The target is the cation tolerance protein CutA from unclassified Deltaproteobacteria.

Target sequence: MDGHIVVFTTVTDIDAAVELADAVVNEGLAACCNIVPGLRSIYIWKGERYDEDEVLCIMKTRAGLFEELKARILQLHSYEVPEVIAVDIKAGHVDYLNWVDSATGLKKS

Starting nanobody (VHH), numbered sequentially along the chain: DVQLVESGGGSVQAGGSLRLSCAASGRTSGIIRMAWFRQAPGKEREFVVAIVRSDGAASYADSVKGRFTISVDNAKDTVYLQMNSLKPEDTAVYYCAAMVEDEEEGVIKEYWGLGTQVTVSS

All structures and binding effects described here are computed rather than measured.

The first step is K109W in CDR3 of the binder, where the lysine lies against target K107, bringing like charges together. The K109W form is predicted to grip the target less tightly, so the starting design remains the baseline. The variant cannot be placed reliably on the target, and the contacts do not explain why removing an apparent repulsion hurts.

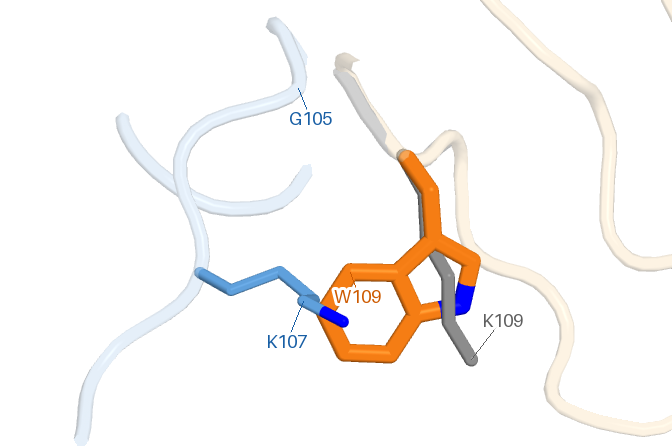
K109W, laid onto the earlier design's pose, with the old side chain in gray, the new one in orange and target G105 and K107 in blue. Throughout, dashed lines are the polar contacts of just the one model drawn; only those that persist from model to model count as bonds in the text.

E110N changes the neighbouring CDR3 glutamate, which forms a salt bridge with target R62 and a backbone-to-backbone hydrogen bond with target G105. Due to E110N, the modelled interaction is undermined, and the mutation is dropped. No dependable pose emerges. Asparagine could keep the backbone bond but not the salt bridge, so the lost charge is the likely cause.

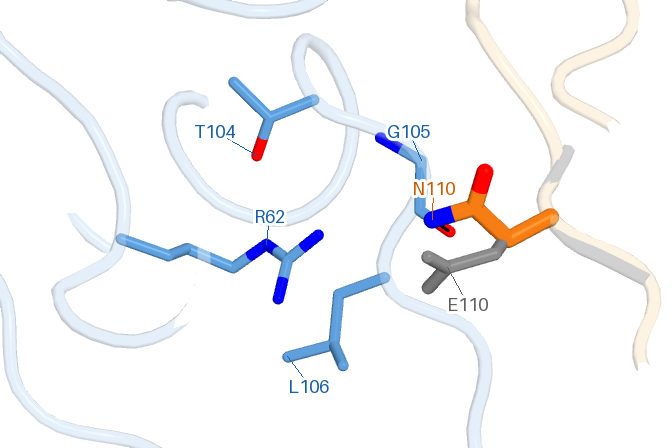
E110N with target R62, T104, G105 and L106.

M99R replaces a CDR3 methionine that only grazes target G28, T104 and G105. Carrying M99R, the binder is predicted to bind far better, and this variant becomes the baseline. The arginine hydrogen-bonds to the backbone of target G28 and T104. In CDR1, binder R33 trades a backbone hydrogen bond to target E27 for a salt bridge, while binder A50 and I108 lose some packing. Arginine's long reach and hydrogen-bond donors probably suit the carbonyls of these target loops, outweighing the nearby positive charge of target R62.

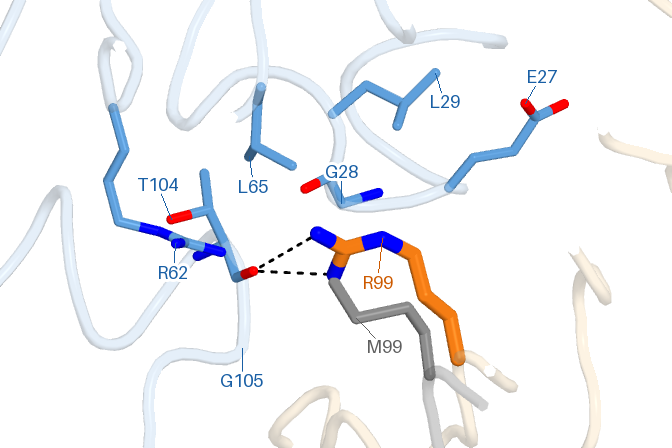
M99R among target residues including G28, R62, T104 and G105.

S59I alters a CDR2 serine that rests on the target helix at A71 and Q75. For the S59I variant, the predicted affinity declines sharply, and serine stays. The complex cannot be modelled with confidence. Isoleucine branches close to the backbone and has no hydroxyl, either of which may fit poorly against this helix.

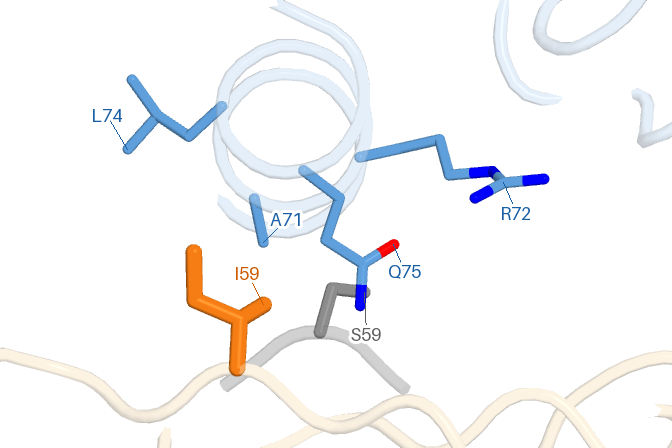
S59I beside target A71, R72, L74 and Q75.

A35S adds a hydroxyl to a CDR1 alanine in marginal contact with target E68. The A35S form is expected to grip the target about as tightly as the baseline and is not kept. The serine hydrogen-bonds to target E68, a gain perhaps cancelled by the cost of taking both polar groups out of water.

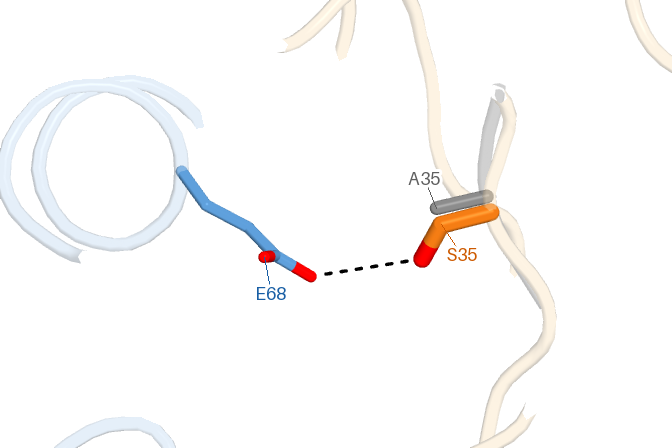
A35S and target E68.

I108F changes a CDR3 isoleucine that skims target V25 to G28, along with S102, A103 and G105. Due to I108F, the computed interaction is reinforced, and the mutation joins M99R in the baseline. The ring lies against target N26, E27 and G28, plausibly covering a surface that isoleucine hardly reaches. Elsewhere, binder A58 loses its backbone hydrogen bond to target Q75, and binder E110 comes near the like-charged target E68.

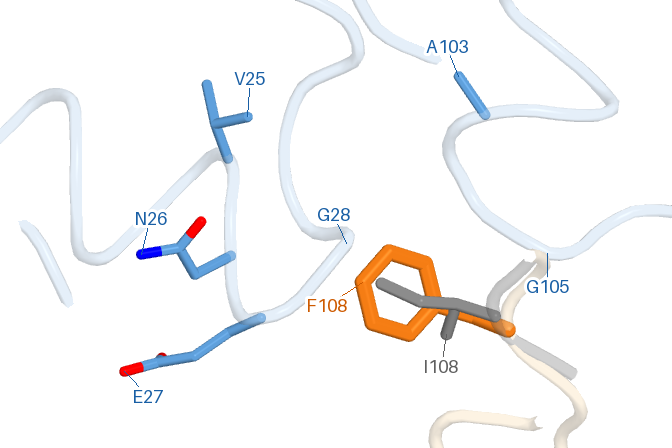
I108F with target V25 to G28, A103 and G105.

I32Y replaces a CDR1 isoleucine packed against target E27. Carrying I32Y, the binder is predicted to bind far worse than the baseline, which stands. With no reliable pose the reason is uncertain, but the site may lack room for a long, rigid ring.

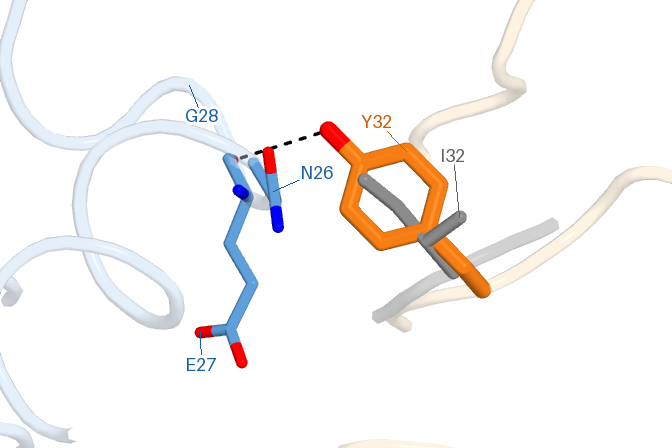
I32Y near target N26, E27 and G28.

R99I changes the CDR3 arginine, which in the current baseline hydrogen-bonds to the backbone of target E27 and T104, touches G28 and lies near R62. For the R99I variant, the computed affinity declines steeply, and arginine is retained. Isoleucine merely brushes target E27. Binder R33 falls back from its salt bridge with that residue to a backbone hydrogen bond, although binder A50 and V52 gain packing. As with methionine, a nonpolar side chain cannot hydrogen-bond to the loop backbones, which probably accounts for the loss.

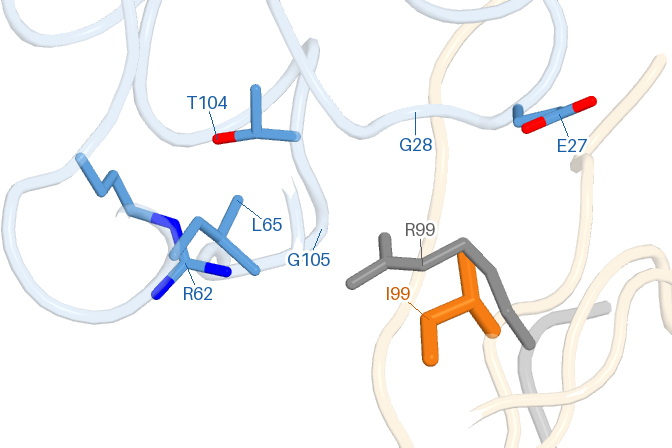
R99I among target residues including E27, G28, R62 and T104.

V52Q alters a CDR2 valine in faint contact with target E27 and R72. The V52Q form is predicted to grip the target far less tightly and is discarded. Glutamine packs against target E27 while binder R33 stops doing so. Hydrogen bonds to target Q75 and the salt bridge from binder E110 to target R62 also return, so the contacts do not readily explain the result. The longer side chain may crowd binder R33.

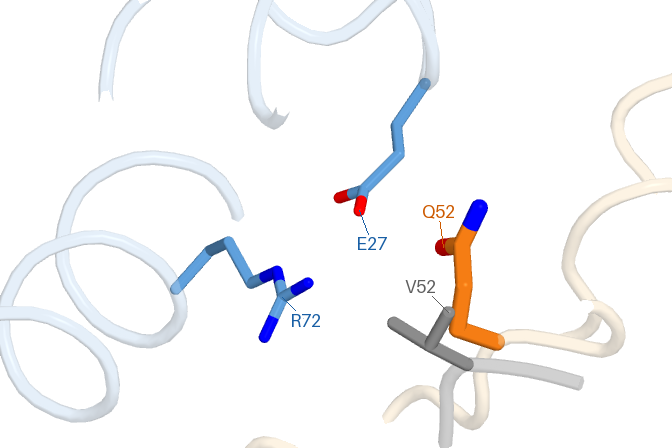
V52Q with target E27 and R72.

S59Y revisits the CDR2 serine, which now rests only on target A71. Due to S59Y, the modelled interaction is reinforced, and the baseline becomes S59Y/M99R/I108F. Tyrosine lies along target E68, A71, R72 and Q75 and hydrogen-bonds to E68. A flat ring spanning successive helical turns, anchored by its hydroxyl, appears to outweigh the loss of binder R33's salt bridge to target E27 and its packing against E27 and L29.

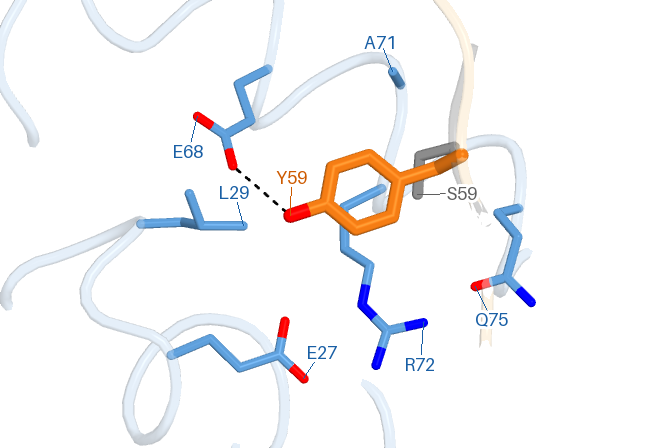
S59Y with target residues including E68, A71, R72 and Q75.

A57D puts a negative charge in CDR2, where alanine lightly touches target R72 and Q75. Carrying A57D, the binder is expected to bind like the baseline, so alanine stays. The aspartate forms a salt bridge with target R72 and packs against Q75, while binder R99 shifts its hydrogen bond from the backbone of target T104 to that of E27. The new ion pair may add little because water competes for both charges.

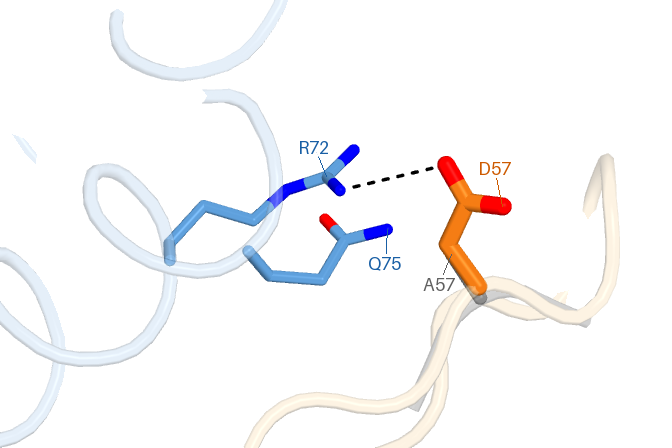
A57D beside target R72 and Q75.

K109R exchanges the CDR3 lysine, which by now just grazes target G105, for another basic residue. For the K109R variant, the predicted affinity holds steady, and the baseline is unchanged. Arginine reaches target K107, where the added packing may be offset by repulsion between like charges.

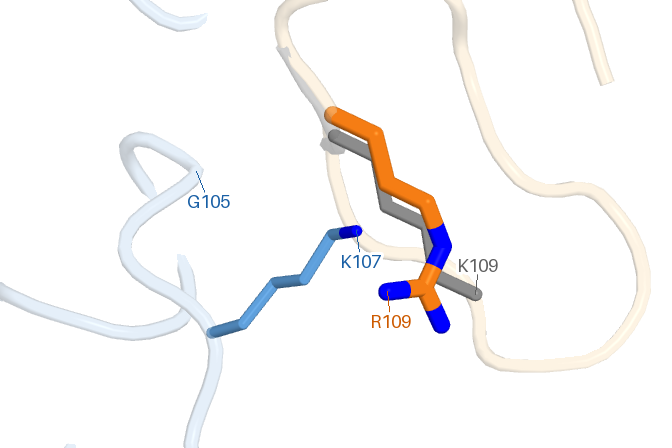
K109R with target G105 and K107.

F108I restores the original CDR3 residue in place of the ring that covers target N26, E27, G28 and A103. The F108I form is modelled to grip the target about as tightly, and phenylalanine is kept. Isoleucine again makes only glancing contacts. Binder Y59 loses its hold on target E68, while binder framework residue F37 packs against that glutamate and binder E110 moves near it. The ring's earlier advantage thus seems to depend on the rest of the design, which now includes Y59, though the contacts do not show why.

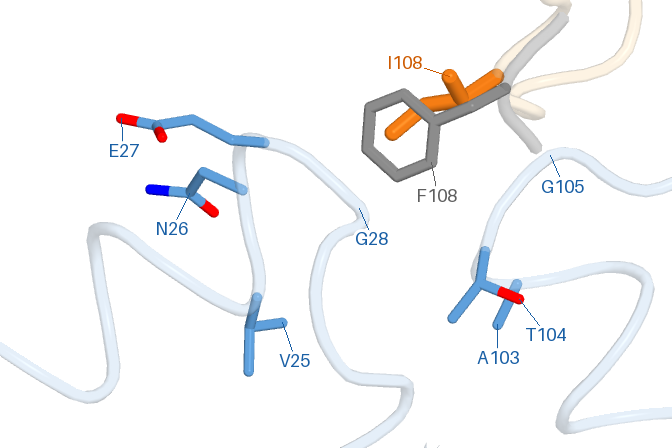
F108I with target V25 to G28 and A103 to G105.

V52Y places an aromatic residue at the CDR2 valine, still only just in reach of target E27 and R72. Due to V52Y, the predicted interaction is severely undermined, and valine remains. Tyrosine packs against both target residues and hydrogen-bonds to E27, which leaves the loss unexplained by contacts alone. Together with V52Q, it suggests that larger, more polar side chains are costly to fit between these charged residues.

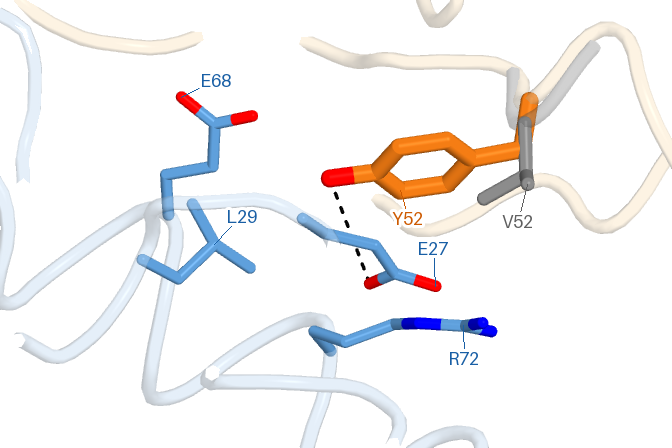
V52Y with target E27, L29, E68 and R72.

Y59Q replaces the CDR2 tyrosine that hydrogen-bonds to target E68 and covers E68, A71, R72 and Q75. Carrying Y59Q, the binder is computed to bind far worse than the baseline, and tyrosine is retained. Glutamine still touches target A71, R72 and Q75 but loses E68, while binder R33 regains its contacts with target E27 and L29. A flexible amide probably cannot match the ring's broad surface or its reach to the glutamate.

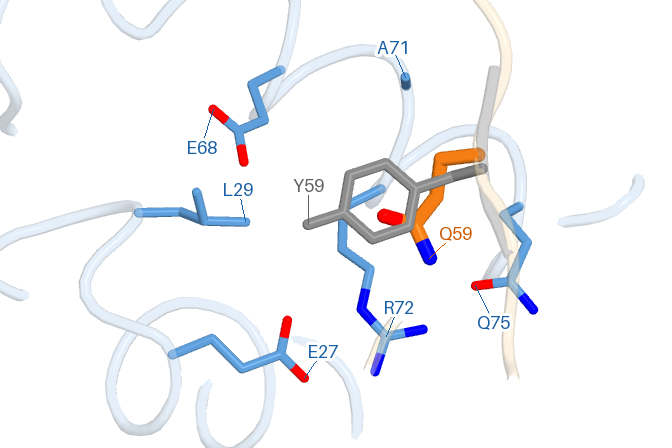
Y59Q with target residues including E68, A71, R72 and Q75.

V107S changes a CDR3 valine that sits against target S102. For the V107S variant, the expected affinity holds steady, and the mutation is not adopted. Serine largely gives up that contact, while binder R99 moves its hydrogen bond from the backbone of target T104 to that of E27 and gains a salt bridge with target E68. Either the valine contributes little or this rearrangement compensates.

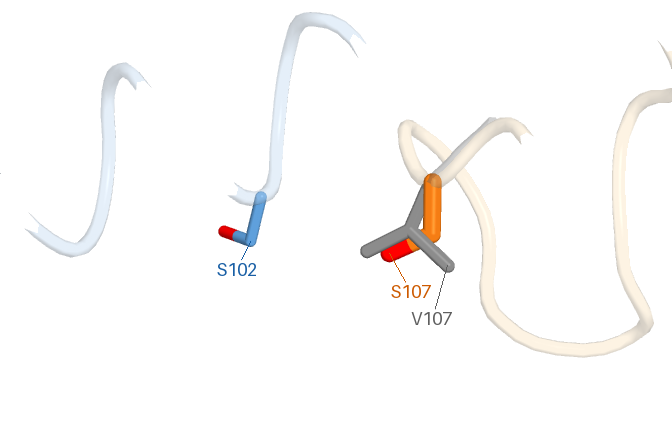
V107S and target S102.

The best design overall is S59Y/M99R/I108F, which has a confidently modelled interface and is predicted to bind far better than the starting nanobody.

Final sequence: DVQLVESGGGSVQAGGSLRLSCAASGRTSGIIRMAWFRQAPGKEREFVVAIVRSDGAAYYADSVKGRFTISVDNAKDTVYLQMNSLKPEDTAVYYCAARVEDEEEGVFKEYWGLGTQVTVSS

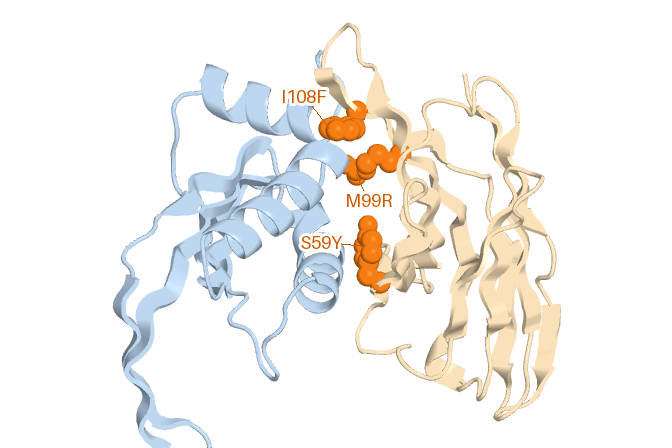
The whole final complex, with the target in pale blue, the binder in pale orange and the side chains of S59Y/M99R/I108F as orange spheres.

The predictions favor a binder that engages both the target's loop backbones around G28 and T104 and its helix from E67 to Q75. On the loop side, they favor arginine at binder position 99, a long hydrogen-bond donor that brings the largest gain. On the helix, they favor tyrosine at position 59, which combines broad packing with a hydrogen bond to target E68. Phenylalanine at 108 helps when introduced but appears dispensable once Y59 is present. Isoleucine at 32, a small nonpolar valine at 52 and an acidic glutamate at 110 are each preferred to the replacements tried. The final model also has salt bridges from binder R33 to target E68 and from binder D62 to target K70, with binder F47 against the helix, although no mutation tests these.

The predictions disfavor nonpolar residues at binder position 99, isoleucine or glutamine at 59, larger polar side chains at 32 and 52, tryptophan at 109 and asparagine at 110. An added hydrogen bond at 35 or salt bridge at 57 brings no predicted gain, so a new contact alone is weak grounds for keeping a mutation.